The chemical problem at this site is a mixed surface. The target offers a greasy patch built from F44, F47, M59, L61, L75, M83 and L84, and sets acids around it: E34, E35, D41, E43, E45, E58 and D78. A binder has to cover the patch without leaving polar groups stranded, and it has to live alongside all that negative charge.

The target is adenosylmethionine-8-amino-7-oxononanoate aminotransferase from Planctomycetota, and the sequence shown may be only one domain of it. The binder is a nanobody, a single antibody domain that reaches its target mainly through three loops, CDR1, CDR2 and CDR3. Its residues are numbered sequentially along the chain, not by an antibody scheme. Every structure and every outcome here is computed; none has been measured in an assay.

Target sequence: MAAKITGSVVDISPSGDLITDLTAERLVGIGHSEETKIVVDDEFETFGIYGPEHQQPEMTLIAILEDGQPLRLHLVSDSASMMLGVKKGAPVQVH

Starting nanobody: QVQLVESGGGLVQPGGSLRLSCAASGSIYSINIMGWYRQAPGEQRESVASMSSSGRELYADSVKGRFTISRDNAKNTVALQMNSLKPEDTAVYYCHAFVREDPQTIFYWGQGTQVTVSS

Computed backbone of the complex, before any changes:
Amino acid sequence: MAAKITGSVVDISPSGDLITDLTAERLVGIGHSEETKIVVDDEFETFGIYGPEHQQPEMTLIAILEDGQPLRLHLVSDSASMMLGVKKGAPVQVH
Amino acid sequence: QVQLVESGGGLVQPGGSLRLSCAASGSIYSINIMGWYRQAPGEQRESVASMSSSGRELYADSVKGRFTISRDNAKNTVALQMNSLKPEDTAVYYCHAFVREDPQTIFYWGQGTQVTVSS
């Protein structure tokens, strides 16, 4: 059975990133590969967990895990919050 | 690869109406969001309206009450009904879609359709 962790969006950054309460410690049991699935607001899917120095194309939704910071959802060169219509409190699942 | 094709733009007088349509085609696993943004010359792109696959709608404040978005999930199409048009609505309107292409999820946009509101 695949592991599953549920958190939520707890803040929106000035640039529109969705800041979650999913710390690296909470994600220990989840594989951090390109097949790791992240579902935002029960609807919006993306795959993979990246570092802050990713090289993903513009307009790609990615999950970023950076040392000392919780997982965040980032839309490259744009606002994830605005483009997805996602607000604080939205559920976030990682499989 | 996904292609978005817009139609329905044109020249209209202030107070008039237009209906934009957009169809997505190509190798599509799923589409989470379809919607519209616009850009006037020399200005930053502005998100106009979007709709998720579950029907959640989002509108820019500048168009609320005048524009209505609709979506047909079976045909992968989205439409924007634009009423009470104003000169400030003049822009190129781009369809956009949030598309799953394994392993990434990417927003695509079309080539744009011109909307001109002028007497």

In the starting model, CDR3 does much of the covering. The binder's F98, I106 and F107 lie on the greasy patch, while T105 and F107 pair backbone to backbone with the target's L61 and M59. Binder arginines R45 and R56 form salt bridges with D78 and D41. This is the first working design. Each variant is compared with the working design of the moment, and replaces it only if predicted to bind better.

Variant 1: F98E with R100E

How does the variant with F to E at position 98 and R to E at position 100 compare with the working design in predicted affinity?

Result: It is predicted to fall short, so the working design stays. Both residues sit in CDR3. Before the change, F98 lies against the target's F44 and L61, and R100 against F47. With both glutamates in place, the model settles on no reliable placement, so there are no new contacts to read. A likely reason is charge: two added acids face a surface already rich in E and D. The pair is tested together, so the loss can't be assigned to either one.

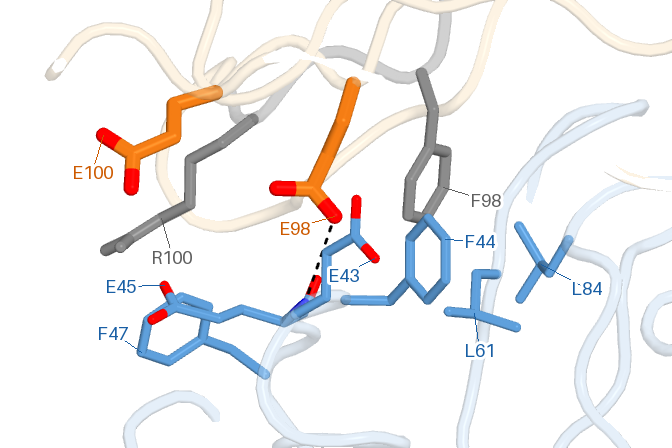
F98E and R100E near the target's E43, F44, E45, F47, L61 and L84, with old side chains in gray, new ones in orange and target residues in blue. Throughout, dashed lines are the polar contacts of just the one model drawn; some don't hold up in repeat predictions, and the text doesn't count them.

Variant 2: I106Y

Would I to Y at position 106 disrupt predicted binding to the target?

Result: Yes, binding is predicted to weaken, and the working design is kept. I106, in CDR3, covers the target's M59 and T60 with a compact, purely greasy side chain. Tyrosine is larger and carries a polar hydroxyl, which may suit this spot poorly. The model gives no dependable position for Y106, so that remains an inference.

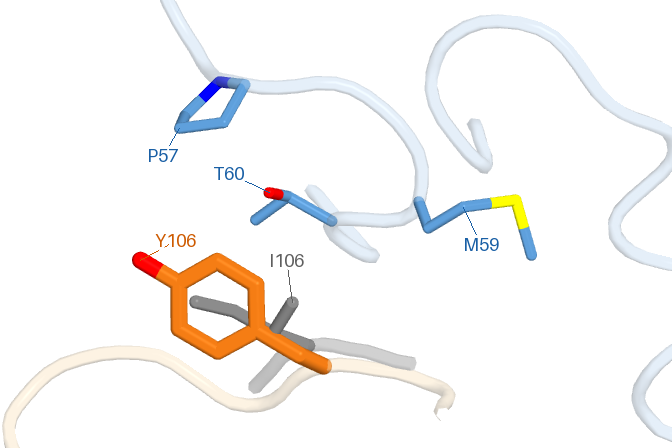
I106Y beside the target's P57, M59 and T60.

Variant 3: S54Y with P103T

Is there any predicted binding benefit from S to Y at position 54 together with P to T at position 103?

Result: No benefit and no harm; the prediction is about level, and the working design is unchanged. S54, in CDR2, has no steady partner on the target at this stage, while Y54 lies against E43. In CDR3, P103 only grazes the target's E34 and F47, and T103 does the same. The new contact at position 54 brings no visible gain, perhaps because an aromatic ring finds little greasy surface on a glutamate.

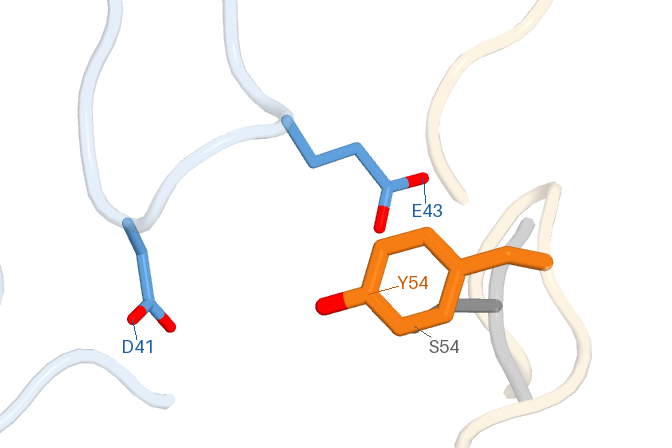
S54Y beside the target's D41 and E43.

Variant 4: Q104I

Suppose Q to I at position 104 is dropped from the panel. Would that mean missing a better predicted binder?

Result: No, it is predicted to bind about the same, and the working design keeps Q104. This CDR3 glutamine hydrogen-bonds to the target's Q56. Isoleucine can't do that, but it rests against P57 and T60 instead, and the binder's R45 gains contact with M82. One reading is that a polar contact has been exchanged for greasy ones of similar worth.

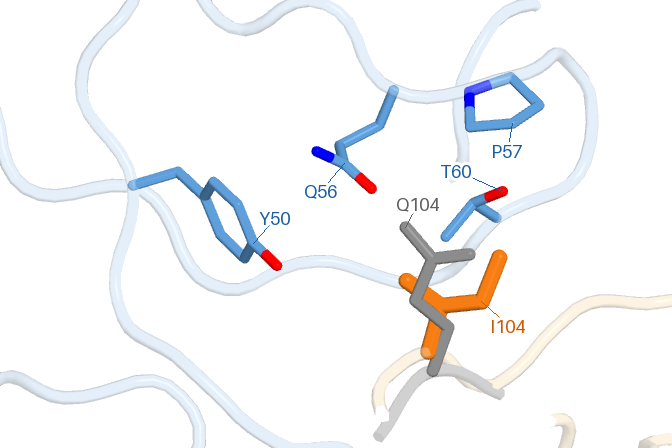
Q104I beside the target's Y50, Q56, P57 and T60.

Variant 5: N32Y

Is the variant with N to Y at position 32 predicted to be the better binder here?

Result: Yes, predicted far better, and it becomes the working design. In CDR1, the N32 side chain makes a hydrogen bond to the backbone of the target's E43. Y32 gives that up and spreads over E43, F44 and E45. The likely advantage is size and aromaticity: a broad ring covers more of this strand than a small amide does, F44 included. The binder's Q104 loses its hydrogen bond to Q56 in the same model, yet the prediction still improves by a wide margin.

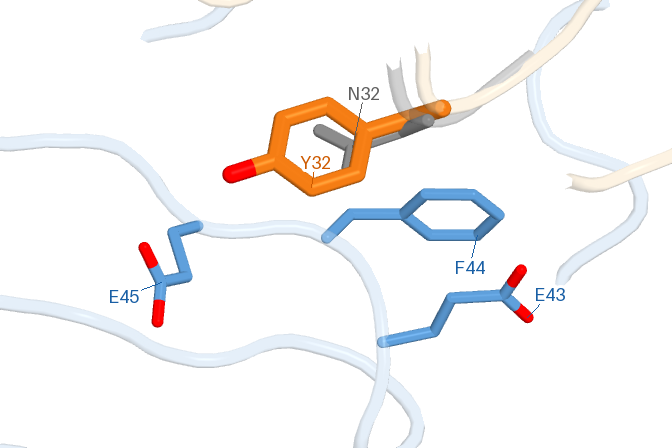
N32Y beside the target's E43, F44 and E45.

Variant 6: R56N with L58F

How does the variant with R to N at position 56 and L to F at position 58 compare with the working design in predicted affinity?

Result: It is predicted to fall short, so the Y32 design remains in place. In CDR2, R56 now forms salt bridges with both D41 and E43 of the target, and L58 makes slight contact with L84 and G85. Neither N56 nor F58 keeps a steady contact. Hydrogen bonds from the binder's S52 and S54 to E43 vanish too, although R100 picks up a salt bridge with E45. Asparagine is neutral, so the loss of a positive charge beside acids is a plausible cause, but F58 may share the blame.

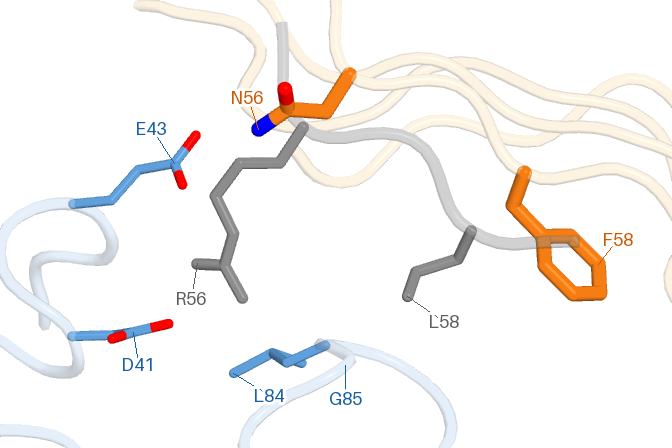
R56N and L58F near the target's D41, E43, L84 and G85.

Variant 7: R100Q with I106T

Would R to Q at position 100 together with I to T at position 106 disrupt predicted binding?

Result: Yes, the prediction is weaker, and the working design holds. R100 lies along the target's F47; Q100 only brushes E45 and F47. T106 still covers M59 and T60 and even adds a hydrogen bond to T60. That extra bond doesn't rescue the variant. Threonine is less greasy than isoleucine and glutamine lacks arginine's charge, so either change could contribute, and the pair can't be separated.

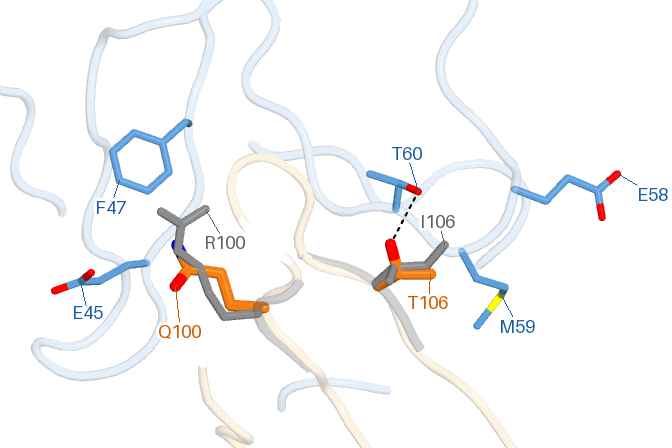
R100Q and I106T near the target's E45, F47, E58, M59 and T60.

Variant 8: F107M

Is there any predicted binding benefit from F to M at position 107?

Result: None; it is a large predicted liability, and the working design stays. F107, in CDR3, sits over M59, L75, M83 and L84 of the target, and its backbone pairs with that of M59. Methionine is greasy as well, so greasiness alone seems not to be enough; the aromatic ring itself may matter. The model offers no trustworthy placement for M107, so the contacts can't confirm this.

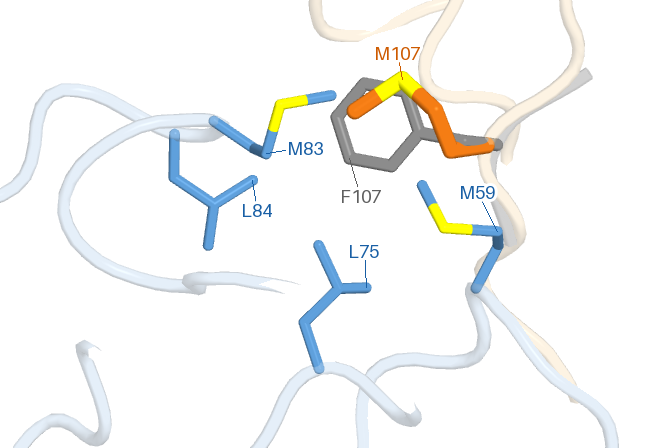
F107M beside the target's M59, L75, M83 and L84.

Variant 9: S54T

Suppose S to T at position 54 is dropped from the panel. Would a better predicted binder be missed?

Result: No, it is predicted to bind about the same, and the working design keeps S54. In the current model S54 hydrogen-bonds to the target's E43 through both its backbone and its side chain. T54 merely skims E43, and the binder's Y37 also loses its contact with M83. On paper that is a loss, yet the prediction hardly moves. The contacts don't explain why, though the bonds at S54 may simply be worth little.

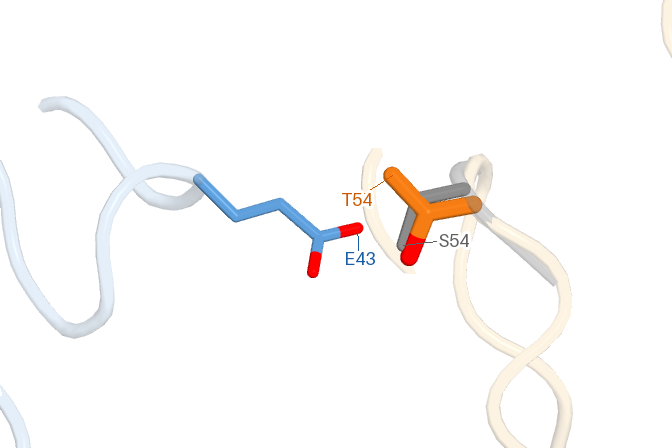
S54T beside the target's E43.

Variant 10: I33V with F107L

Is the variant with I to V at position 33 and F to L at position 107 predicted to be the better binder?

Result: No, predicted far worse; the working design is retained. I33, in CDR1, lies against the target's F44 and L84, and F107 covers M59, L75, M83 and L84. Both replacements are greasy but smaller, so poorer coverage of the patch is a reasonable guess. The model doesn't place either new side chain reliably, and this pair alone can't show which change costs more.

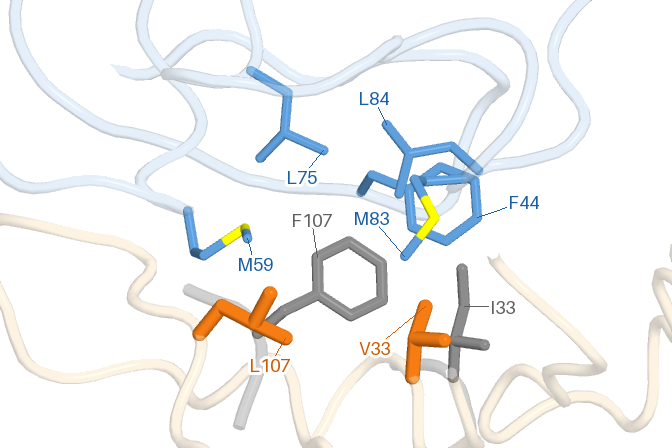
I33V and F107L near the target's F44, M59, L75, M83 and L84.

Variant 11: Y32S with F107A

How does the variant with Y to S at position 32 and F to A at position 107 compare with the working design in predicted affinity?

Result: It is predicted to fall far short, and the working design stands. S32 keeps contact with the target's F44 but loses E43 and E45. A107 retains its backbone pairing and its contact with M59, but no longer reaches L75, M83 or L84. Elsewhere the binder's F98 gains L75, R100 gains a salt bridge with E45 and P103 gains F47, while I106 loses T60. These gains don't compensate, probably because two large aromatic side chains have been cut down at once.

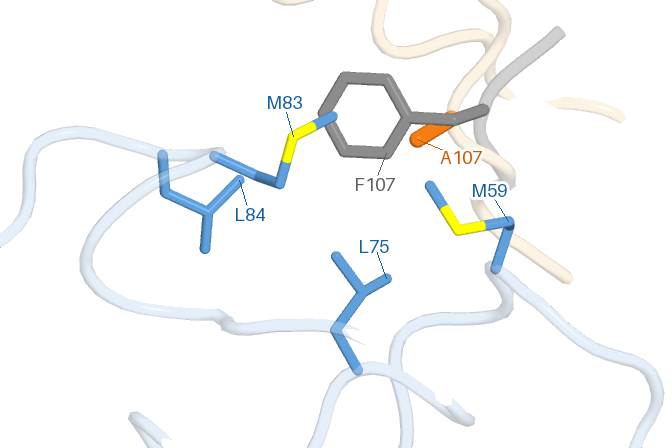
F107A beside the target's M59, L75, M83 and L84.

Variant 12: R56K with P103R

Would R to K at position 56 together with P to R at position 103 disrupt predicted binding?

Result: No, binding is predicted to improve, and this variant becomes the working design. K56 loses the salt bridges that R56 made with D41 and E43, and the binder's S52 and S54 lose their hydrogen bonds to E43. Against that, R103 replaces a proline that only grazed F47: it now lies against F47 and forms a salt bridge with E35. R100 also gains one with E45. New positive charge meeting the target's acids is the likeliest source of the gain, but the two substitutions aren't tested apart.

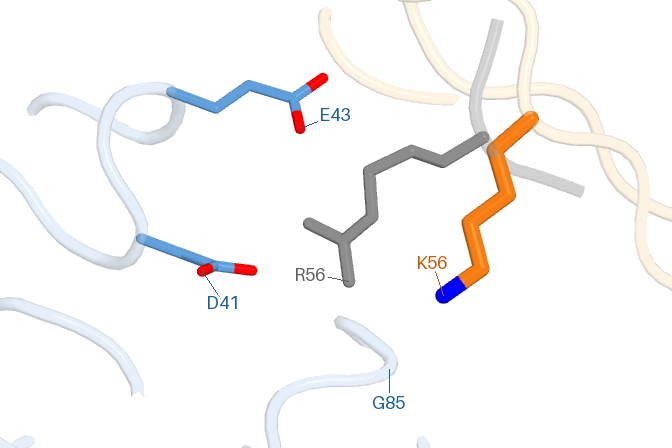
R56K beside the target's D41, E43 and G85.

Variant 13: F107L

Is there any predicted binding benefit from F to L at position 107, this time on its own?

Result: None; the prediction is far worse, and the working design is unchanged. L107 keeps the backbone pairing with the target's M59 and still touches M59 and M83, but L75 and L84 are lost. New contacts from the binder's F98 to L75 and from T105 to L61 don't make up the difference. Leucine is smaller and not aromatic, which fits the reduced coverage. This variant also shows that F107L by itself is enough for a large predicted loss, so the earlier pairing with I33V says little about V33.

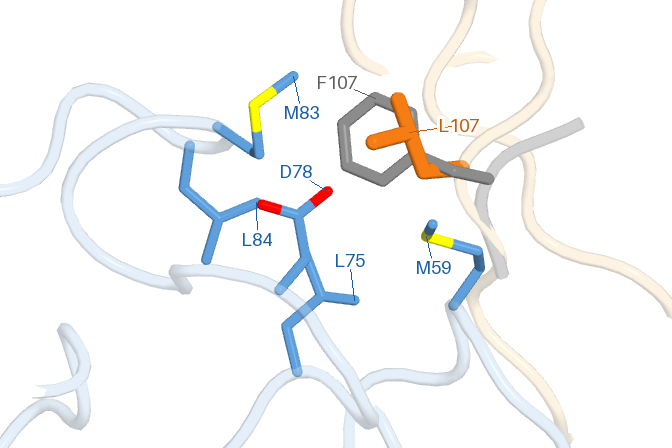
F107L beside the target's M59, L75, D78, M83 and L84.

Variant 14: Y32G

Suppose Y to G at position 32 is dropped from the panel. Would a better predicted binder be missed?

Result: No, drop it; binding is predicted to decline sharply, and the working design keeps Y32. Here Y32 lies on the target's E43 and F44, and its side chain hydrogen-bonds to E45, both to its backbone and to its side chain. Glycine has no side chain to do any of this, and G32 scarcely meets E43. The binder's Q104 regains its hydrogen bond to Q56, which offsets little.

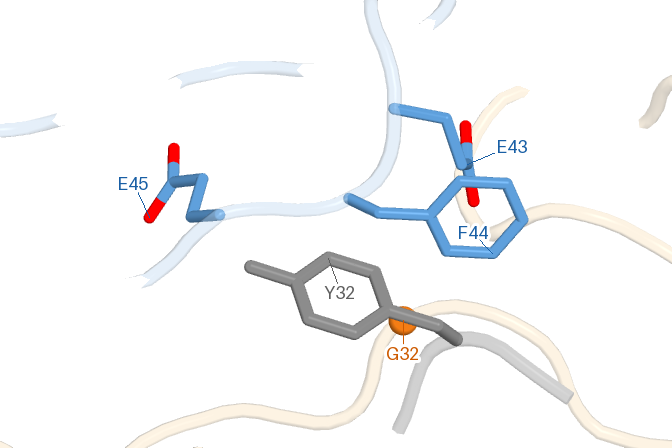
Y32G beside the target's E43, F44 and E45.

Variant 15: S54P with F98W

Is the variant with S to P at position 54 and F to W at position 98 predicted to be the better binder?

Result: No, predicted far worse, and the working design remains. S54 has no steady contact in the current model, whereas F98 covers F44, L61 and L84 of the target. Tryptophan is aromatic too, but bulkier, and may not fit the space phenylalanine fills. Neither new residue is placed dependably, and P54 could also be responsible.

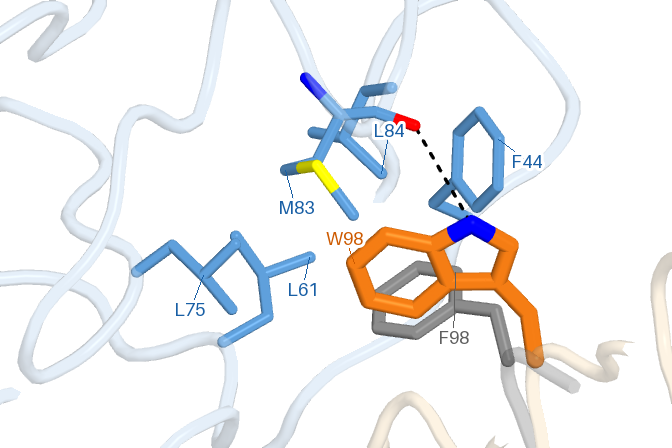
F98W beside the target's F44, L61, L75, M83 and L84.

Variant 16: T105V

How does the variant with T to V at position 105 compare with the working design in predicted affinity?

Result: It is predicted to fall far short, so T105 stays in the working design. The T105 side chain hydrogen-bonds to the backbone of the target's E45, while its own backbone pairs with L61. V105 keeps the backbone pairing and touches T46, but a valine side chain can't hydrogen-bond. The binder's Y32 also loses its packing against E43 and its bond to the E45 side chain. The missing hydroxyl is the simplest explanation.

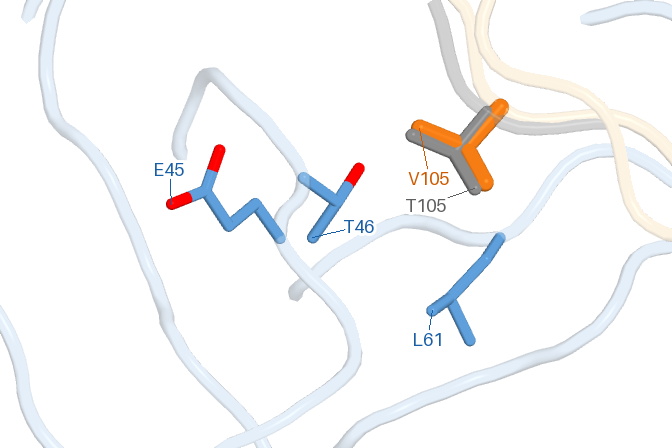
T105V beside the target's E45, T46 and L61.

Variant 17: I33L with S52T

Would I to L at position 33 together with S to T at position 52 disrupt predicted binding?

Result: No, binding is predicted to improve, and this variant becomes the working design. L33 covers L84 as well as F44 of the target. T52, in CDR2, hydrogen-bonds to E43 and lies against E43 and F44, where S52 made only slight contact. The binder's S54 regains a hydrogen bond to E43, K56 forms a salt bridge with D41, and T105 adds contact with E45. Y32 loses its packing on E43 and its bond to the E45 backbone, and Q104 loses T60. Fuller greasy contact is a plausible cause, but the two substitutions share the credit.

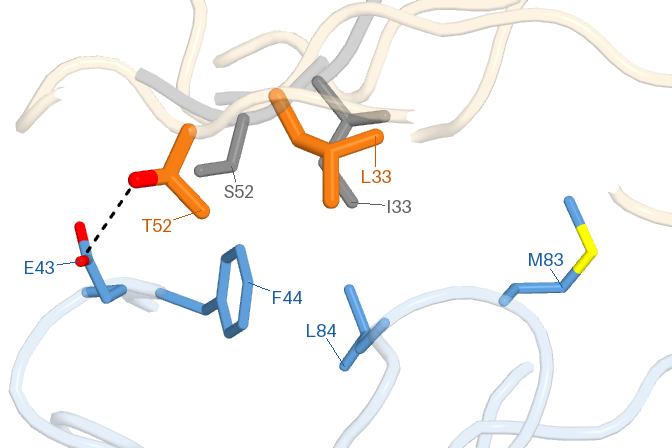
I33L and S52T near the target's E43, F44, M83 and L84.

The overall best

This last working design is the best of the series, and is predicted to bind far better than the starting nanobody. It carries N32Y, I33L, S52T, R56K and P103R.

Final nanobody: QVQLVESGGGLVQPGGSLRLSCAASGSIYSIYLMGWYRQAPGEQRESVASMTSSGKELYADSVKGRFTISRDNAKNTVALQMNSLKPEDTAVYYCHAFVREDRQTIFYWGQGTQVTVSS

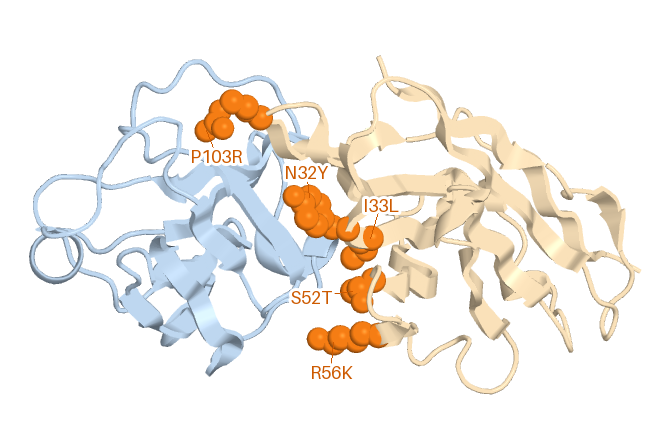
The whole final complex, with the target in pale blue, the binder in pale orange and the side chains that differ from the start as orange spheres.

What this target wants from a binder

The predictions favor a large aromatic anchor in CDR3. Position 107 should stay F: M and L each cost a great deal alone, and A did so alongside Y32S. Retaining the backbone pairing with M59 doesn't save the smaller side chains.

Position 32 wants Y, which covers F44 and its glutamate neighbors. Gaining it from N helps greatly, and cutting it to G hurts greatly. Position 105 wants T, whose side chain can hydrogen-bond beside E45; V is much worse despite its similar size.

Position 106 favors I over the larger Y, and T is doubtful because it was tried only with R100Q. F is the safe choice at 98, since E and W both appeared in losing pairs. L33 and T52 look good together, with their separate shares unknown.

Around the acids, positive charge is the sensible default. R103 and K56 arrive together in an improved design, while N56, E100 and Q100 all appear in weaker pairs. Positions 54 and 104 look more forgiving: S54T and Q104I change little, though P54 remains suspect.

What to avoid, then, is trimming the aromatic anchors, adding acids to an acidic surface, or judging a substitution by its count of new contacts. Several variants here gain contacts and are still predicted to bind worse.